The target, an ABM domain-containing protein from Bacillota: MAKTAWIFSYKLRKNVTKEEFIECTQKLHDEVISKAKGFLSWEHYLQDQTWTDFVLWETEEDAKNATTVGQGKEVTEKFYACIQMQTCRALISQLVKQY

The starting binder, a nanobody (VHH): EVQLVESGGGLVQPGGSLRLSCAASGRLFSYKIVAWYRQAPGKGRELVAGITDDGITNYADSVKGRFTISRDNAKNTLYLQMNSLRPEDTAVYYCVAGYGAFIPGTGSWLILARYWGQGTLVTVSS

Predicted structure:
């Protein structure tokens, strides 16, 4: 089964600093995402005000199943409260070749 | 702790109408997309309609023009008005809420950290 990536791009709410967002991400990673079946890595990239995340999963099934994790948890709510969700775009993409 | 409770399902003849409701506990719908999914016998769950916190809607092609999604933020309630029902609309209909990330080119959302209701059965049969 091919490794699969969540690829997200988004902008933060104006009153959220980079440091505050990374703290929220760290907590969500530690308490929720890193415990999900098939999680491999989570990378934040930033250009100007646009964040792009790559979250890598062992398989497509793992990536799809992980969309339901974290429901109801405070760390999840705090993370998403940092983001202008109307700006959030998502792709789920399979690894085709690694050189 | 969040609960979604669907109601309004039942048996209806082809061409008929039903109105589904979904009541949410707490402040579940804040900042979230809410949506109806359905699962026909032997099939996977599919998106029927979604509506964002600020009112932007999206519909599956198979229901456009027949179904209307709406939300009442004061009552914390999601609705699906289903008109001109067909036998292929027979399914368990689920209310869903979560954080929506738009999928470019599809007109649809990936819904993250989503809550599912228990479902309400709609049967369209003579």
């Amino acid at each position: 089964m091919a490794k699969t990536a969540w690829i997200f791009s988004y902008k933060l709410r104006k009153n959220v600093t980079k440091e505050e967002f990374i703290e929220c991400t760290q907590k969500l990673h530690d308490e929720v995402i890193s415990k999900a079946k098939g999680f491999l890595s989570w990378e934040h990239y930033l250009q100007d005000q646009t964040w792009t995340d790559f979250v890598l999963w062992e398989t497509e099934e793992d990536a799809k199943n992980a969309t339901t994790v974290g429901q109801g948890k405070e760390v999840t709510e705090k993370f998403y409260a940092c983001i202008q969700m109307q700006t959030c775009r998502a792709l789920i993409s399979q690894l085709v070749k690694q050189y | 702790e969040v609960q979604l409770v669907e109601s309004g399902g039942g048996l209806v003849q082809p061409g008929g109408s039903l109105r589904l409701s979904c009541a949410a506990s707490g402040r579940l719908f804040s900042y979230k997309i809410v949506a109806w999914y359905r699962q026909a016998p032997g099939k996977g769950r599919e998106l029927v309609a979604g509506i964002t916190d600020d009112g932007i809607t999206n519909y599956a092609d198979s229901v456009k023009g027949r179904f209307t999604i709406s939300r009442d933020n004061a009552k914390n309630t999601l609705y699906l008005q289903m008109n001109s029902l067909r036998p292929e609309d027979t399914a368990v209909y689920y209310c869903v809420a979560g954080y929506g990330a738009f999928i470019p080119g599809t007109g649809s959302w990936l819904i993250l950290a989503r809550y599912w209701g228990q479902g309400t059965l709609v049967t369209v049969s003579s």

The site spanned target strands (Phe8, Arg89, Ala90, Ile92), helices (Thr67, Thr68, Tyr80) and loops (Gln71, Gly72, Cys88). The starting nanobody met it through CDR3, combining side-chain packing with backbone hydrogen bonds.

All structures and outcomes here are computed predictions that no measurement has verified. Numbering is sequential along each chain, not by an antibody scheme, and residues belong to the binder unless marked as the target's. Each trial was made from and compared with the parent, the best design up to that point.

## Trial 1: position 111

With leucine in place of Ile111, predicted engagement with the target was severely impaired. Ile111, in CDR3, had only grazed target Thr67, yet the variant had no reliable placement on the target. So slight a contact does not explain the loss; isoleucine's branching near the backbone may have helped shape the loop.

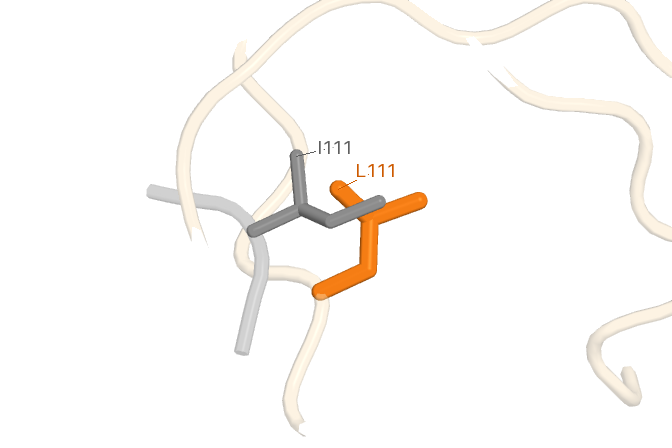
Leucine (orange) in place of Ile111 (gray), laid onto the parent's pose, with no target residue (otherwise blue) near enough to draw. The close-ups each come from a single predicted structure, whose polar contacts are dashed; the description keeps to bonds found in a majority of the models.

## Trial 2: positions 99, 100 and 113

Following swaps to asparagine in place of Tyr99, aspartate in place of Gly100 and leucine in place of Ala113, predicted binding was greatly reduced. No credible complex emerged. In the parent, Tyr99 lay against target Tyr80, Gly100 brushed target Met85, and Ala113 made a backbone hydrogen bond with target Thr67. Losing the aromatic packing or glycine's flexibility could each have hurt.

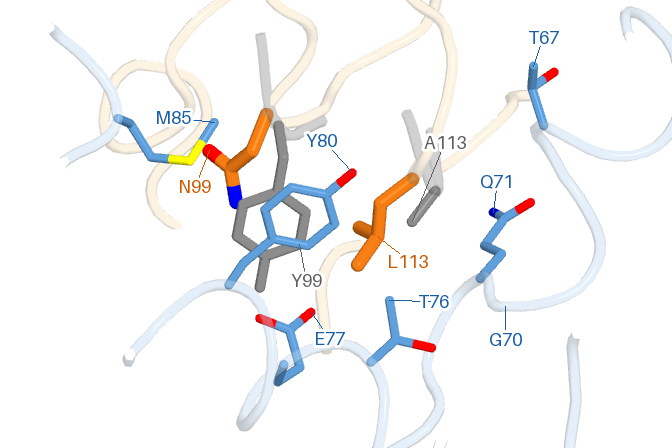
Leucine in place of Ala113 and asparagine in place of Tyr99, near target Thr67, Gln71, Glu77 and Tyr80.

## Trial 3: positions 101, 104 and 110

Once the binder acquired isoleucine in place of Ala101, leucine in place of Pro104 and tyrosine in place of Leu110, the complex was predicted to be far less stable. Its arrangement became uncertain. Ala101 had rested on target Cys88, Pro104 on target Arg89, and Leu110 among target Phe8, Thr67, Ala90 and Ile92. Every swap added bulk, which may have crowded the loop off the strands.

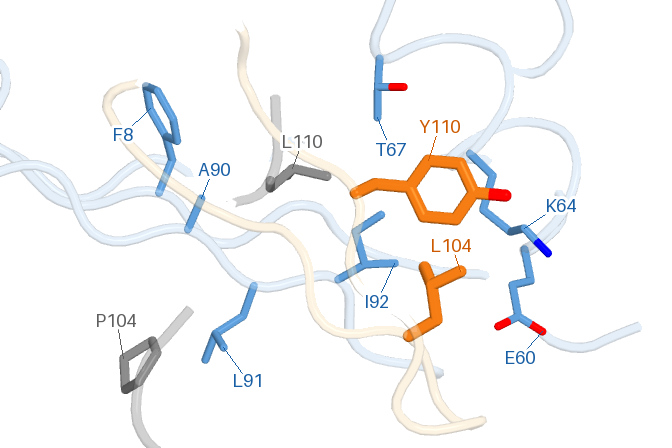
Tyrosine in place of Leu110 and leucine in place of Pro104, near target Phe8, Thr67, Ala90 and Ile92.

## Trial 4: position 115

Where asparagine stood in place of Tyr115, computed affinity fell steeply. The tyrosine had lain along target Gln71 and Gly72 and hydrogen-bonded to the latter's backbone; without it, no dependable binding mode appeared. Asparagine can also form hydrogen bonds, but probably lacked the reach and broad ring needed to cover this target loop.

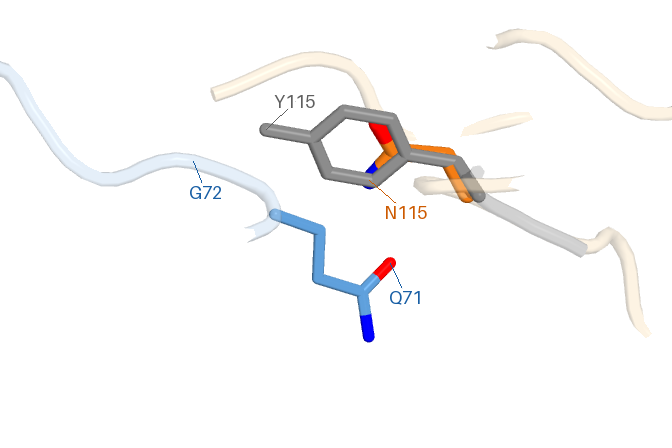
Asparagine in place of Tyr115, laid onto the parent's pose beside target Gln71 and Gly72.

## Trial 5: positions 31, 111 and 112

Carrying tryptophan in place of Tyr31, leucine in place of Ile111 and phenylalanine in place of Leu112, the binder was expected to attach far less firmly. It could not be placed reliably. Tyr31, in CDR1, had skimmed target Arg13, while Leu112 had nestled among target Phe8, Thr67 and Tyr80. A ring might have overfilled that space, but Leu111 alone had already caused a comparable loss.

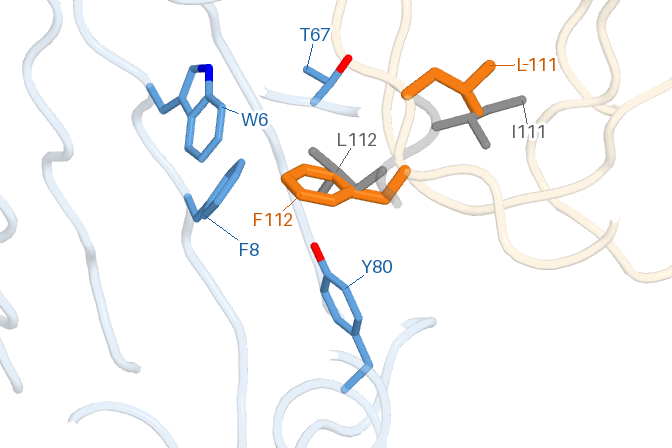
Phenylalanine in place of Leu112 and leucine in place of Ile111, with target Trp6, Phe8, Thr67 and Tyr80.

## Trial 6: position 114

With proline engineered in place of Arg114, the binder became a tighter predicted partner. Arginine's hydrogen bond to target Thr67 went, but proline kept the packing against target Thr68, and a backbone hydrogen bond to target Gln71 appeared. Proline restricts backbone rotation and may have held CDR3 in a shape suited to this surface. This variant became the parent.

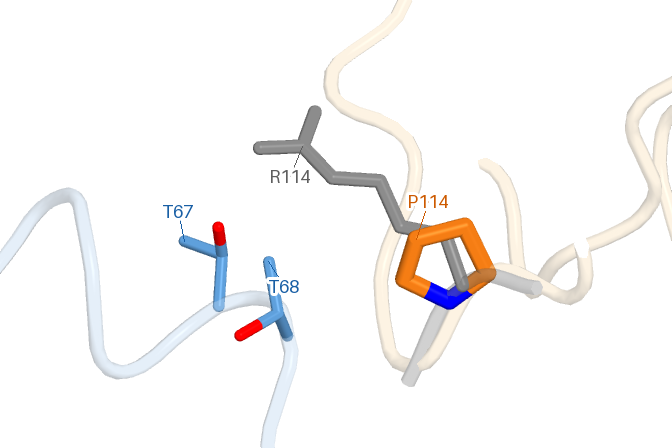
Proline in place of Arg114, beside target Thr67 and Thr68.

## Trial 7: positions 32, 33 and 114

When the binder took on tyrosine in place of Lys32, alanine in place of Ile33 and arginine in place of Pro114, predicted engagement was badly impaired. The proline that met target Thr68 and Gln71 was gone, and no clear pose remained. Neither CDR1 residue had touched the target steadily, but the starting design had docked with Arg114, so the CDR1 swaps probably contributed indirectly.

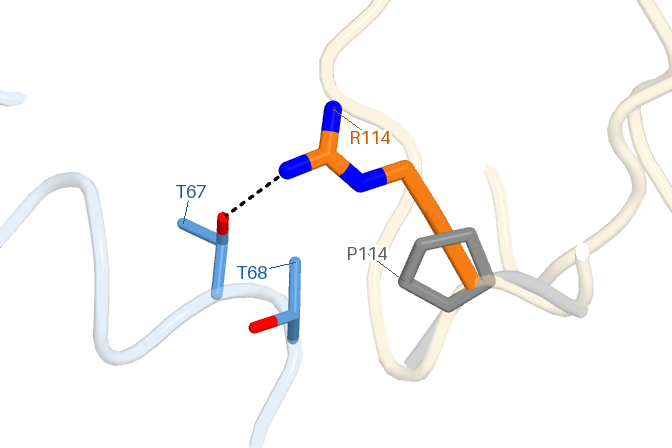
Arginine in place of Pro114, beside target Thr67 and Thr68.

## Trial 8: positions 31, 53 and 111

Following swaps to arginine in place of Tyr31, glutamate in place of Asp53 and valine in place of Ile111, predicted binding was enhanced. The contacts do not explain why. Tyr31 had leaned on target Arg13 in this parent, and Arg31 put a like charge there, normally a penalty. Position 53, in CDR2, still had no steady contact. Val111 grazed target Thr67 as isoleucine had, and kept the branch near the backbone that leucine lacks. All three swaps were carried forward.

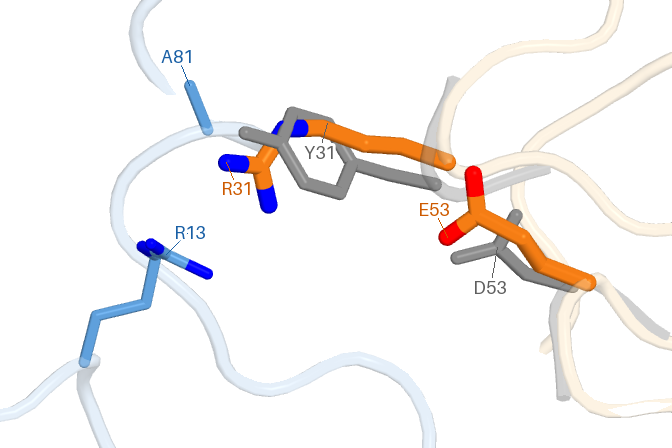
Arginine in place of Tyr31 and glutamate in place of Asp53, with target Arg13 and Ala81.

## Trial 9: positions 31, 102 and 113

Once the binder acquired proline in place of Arg31, leucine in place of Phe102 and methionine in place of Ala113, the modelled complex was less stable. Pro31 removed the like charge near target Arg13, and Leu102 kept the backbone bonds to target Cys88 and Ala90. Met113 retained its backbone bond, added one to target Gln71, and spread across target Thr67, Thr68, Val69, Gln71 and Thr76. However, Leu110 lost touch with target Thr67, suggesting that the new contacts came at the expense of the existing fit.

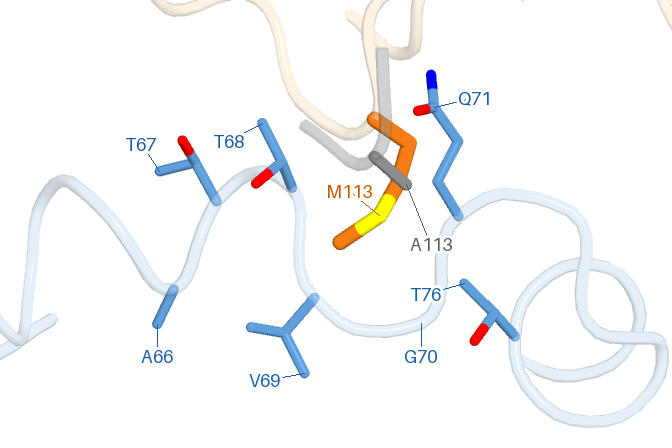
Methionine in place of Ala113, among target Thr67, Thr68, Val69, Gln71 and Thr76.

## Trial 10: positions 99, 102 and 104

Where phenylalanine stood in place of Tyr99 and asparagine in place of both Phe102 and Pro104, computed affinity declined. Phe99 still met target Tyr80 but, lacking a hydroxyl, only rested against target Glu77, which this parent's Tyr99 had hydrogen-bonded. Its contact with target Met85 also went. Asn102 preserved that position's contacts. Asn104 exchanged target Arg89 for target Leu91 and a backbone bond to target Ala90, from which Leu110 withdrew. No single swap could be blamed.

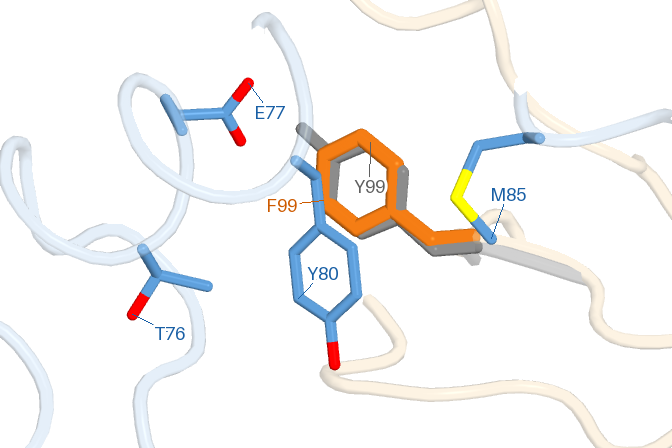
Phenylalanine in place of Tyr99, with target Thr76, Glu77, Tyr80 and Met85.

## Trial 11: positions 99, 102 and 110

Carrying valine in place of Tyr99, isoleucine in place of Phe102 and phenylalanine in place of Leu110, the binder was predicted to attach much less firmly. No trustworthy pose resulted. Valine probably could not span target Glu77, Tyr80 and Met85 as tyrosine had. Isoleucine changed the shape offered to target Arg89, and a rigid ring may have fitted poorly into leucine's niche by target Phe8.

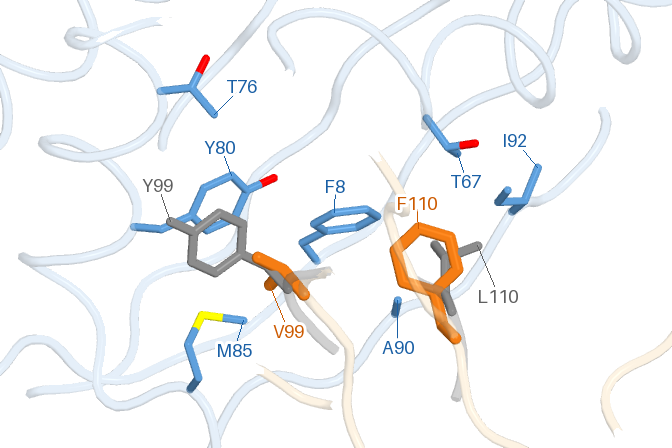
Phenylalanine in place of Leu110 and valine in place of Tyr99, laid onto the parent's pose near target Phe8, Thr67, Tyr80 and Ile92.

## Trial 12: positions 31, 102 and 114

With leucine in place of Arg31, tyrosine in place of Phe102 and leucine in place of Pro114, the binder became a far looser predicted partner. Its position on the target was unresolved. Giving up the proline by target Thr68 and Gln71 may have relaxed CDR3, though the swaps facing target Arg13 and Arg89 could also have mattered.

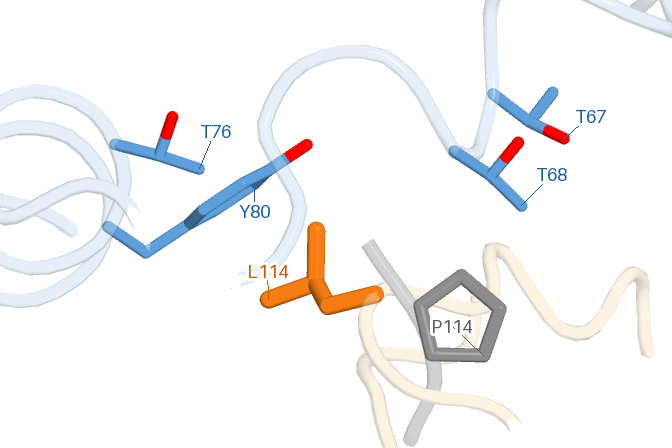
Leucine in place of Pro114, with target Thr67, Thr68, Thr76 and Tyr80.

## Trial 13: position 100

When the binder took on alanine in place of Gly100, predicted engagement was impaired. Both residues only brushed target Met85 and Cys88, but Leu110 lost its contact with target Ile92. Glycine allows backbone angles that alanine disfavors, so the added methyl may have shifted the loop farther along.

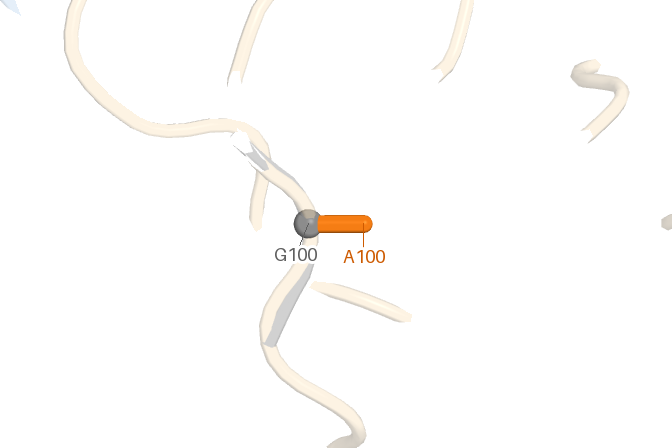
Alanine in place of Gly100, with no target residue near enough to draw.

## Trial 14: position 101

Following the swap to leucine in place of Ala101, predicted binding was sharply reduced. Alanine had sat against target Cys88; leucine kept that contact and also reached target Phe8 and Ala90. Those additions do not themselves explain the loss. Possibly leucine crowded the patch already served by Leu110 and Leu112.

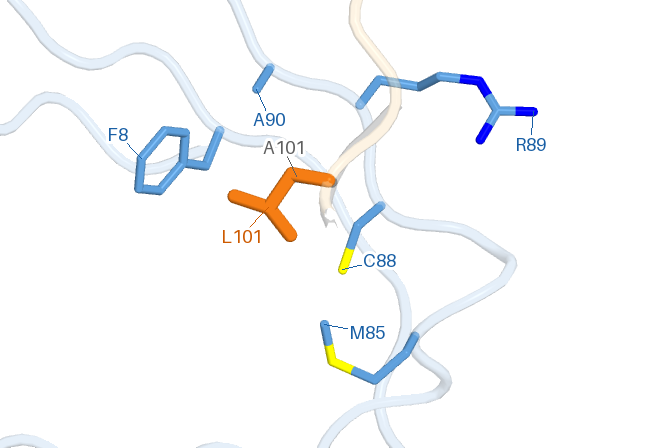
Leucine in place of Ala101, among target Phe8, Met85, Cys88, Arg89 and Ala90.

## Trial 15: positions 32, 104 and 112

Once the binder acquired histidine in place of Lys32, tryptophan in place of Pro104 and serine in place of Leu112, the complex was expected to be much less stable. It had no well-defined geometry. In this parent Lys32 formed a salt bridge with target Glu77, which a mostly neutral histidine would replace poorly. Tryptophan brought bulk beside target Arg89, and small, polar serine was unlikely to cover target Phe8 and Tyr80.

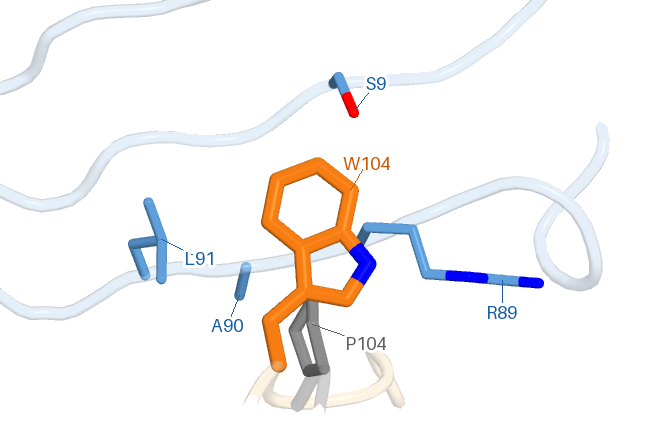
Tryptophan in place of Pro104, with target Ser9, Arg89, Ala90 and Leu91.

## Trial 16: positions 103, 104 and 114

Where methionine stood in place of Ile103, phenylalanine in place of Pro104 and tyrosine in place of Pro114, computed affinity plunged. No convincing docked arrangement remained. Ile103 had only skimmed target Ala90, whereas the prolines had pressed against target Arg89 and Thr68, respectively. Exchanging both for aromatics plausibly made CDR3 floppier as well as bulkier.

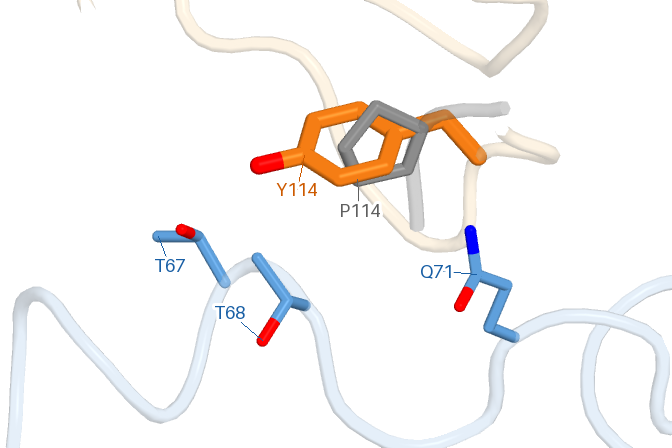
Tyrosine in place of Pro114, beside target Thr67, Thr68 and Gln71.

## Trial 17: positions 33, 58 and 105

Carrying phenylalanine in place of Ile33, arginine in place of Asn58 and alanine in place of Gly105, the binder was predicted to attach more firmly. None of these positions, one in each CDR, contacted the target steadily before or after. Elsewhere, Glu53 settled against target Met85 and Asp54 against target Gln86, while Leu110 let go of target Ala90 and Ile92. The swaps may together have repositioned the loops and brought CDR2 into play. All three were kept.

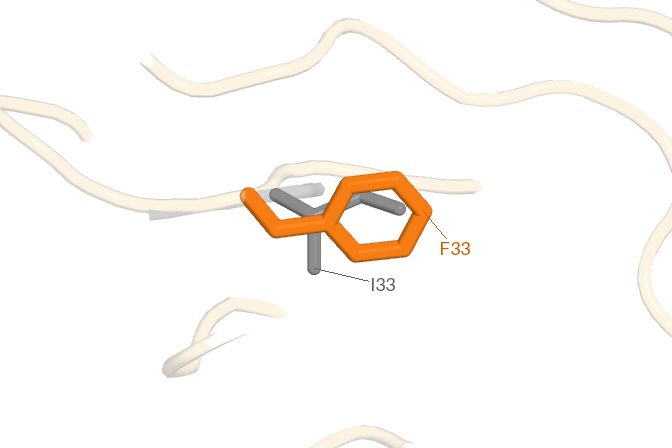
Phenylalanine in place of Ile33, with no target residue near enough to draw.

## The resulting design

The best design overall came from trial 17: EVQLVESGGGLVQPGGSLRLSCAASGRLFSRKFVAWYRQAPGKGRELVAGITEDGITRYADSVKGRFTISRDNAKNTLYLQMNSLRPEDTAVYYCVAGYGAFIPATGSWLVLAPYWGQGTLVTVSS

It differed from the start by Arg31, Phe33, Glu53, Arg58, Ala105, Val111 and Pro114. Its predicted binding was far better, and its interface was modelled with confidence.

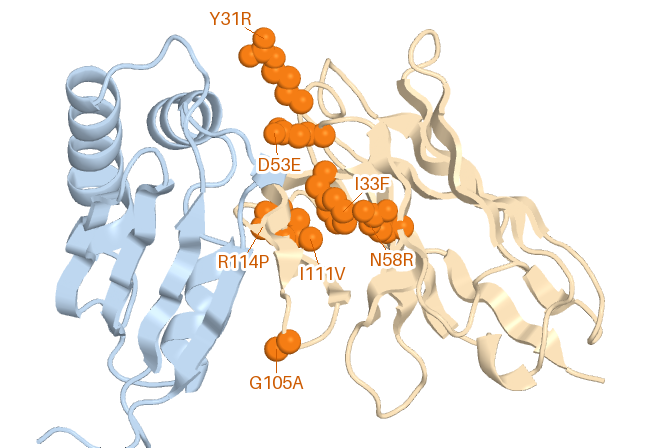
The final complex, with the target pale blue, the binder pale orange and side chains that differ from the start as orange spheres.

## What this target wants

The predictions favored a CDR3 anchored by backbone hydrogen bonds, from Phe102 to target Cys88 and Ala90 and from Ala113 to target Thr67. Single swaps supported rigid proline at 114, tyrosine at 115 against target Gln71 and Gly72, glycine at 100 and small alanine at 101. Position 111 accepted isoleucine or valine but not leucine.

Less certainly, because they changed only in combinations, the predictions favored leucines at 110 and 112 over target Phe8 and Thr67, tyrosine at 99 against target Tyr80, and Phe102 and Pro104 against target Arg89. CDR2 contact with target Met85 and Gln86 accompanied the last gain.

The changes to avoid, on these predictions, were enlarging positions 100 and 101, trading Tyr115 for a short polar residue, and combinations that removed the CDR3 prolines or put aromatics at 110 or 112. Extra contacts from bulkier side chains did not by themselves make a better design.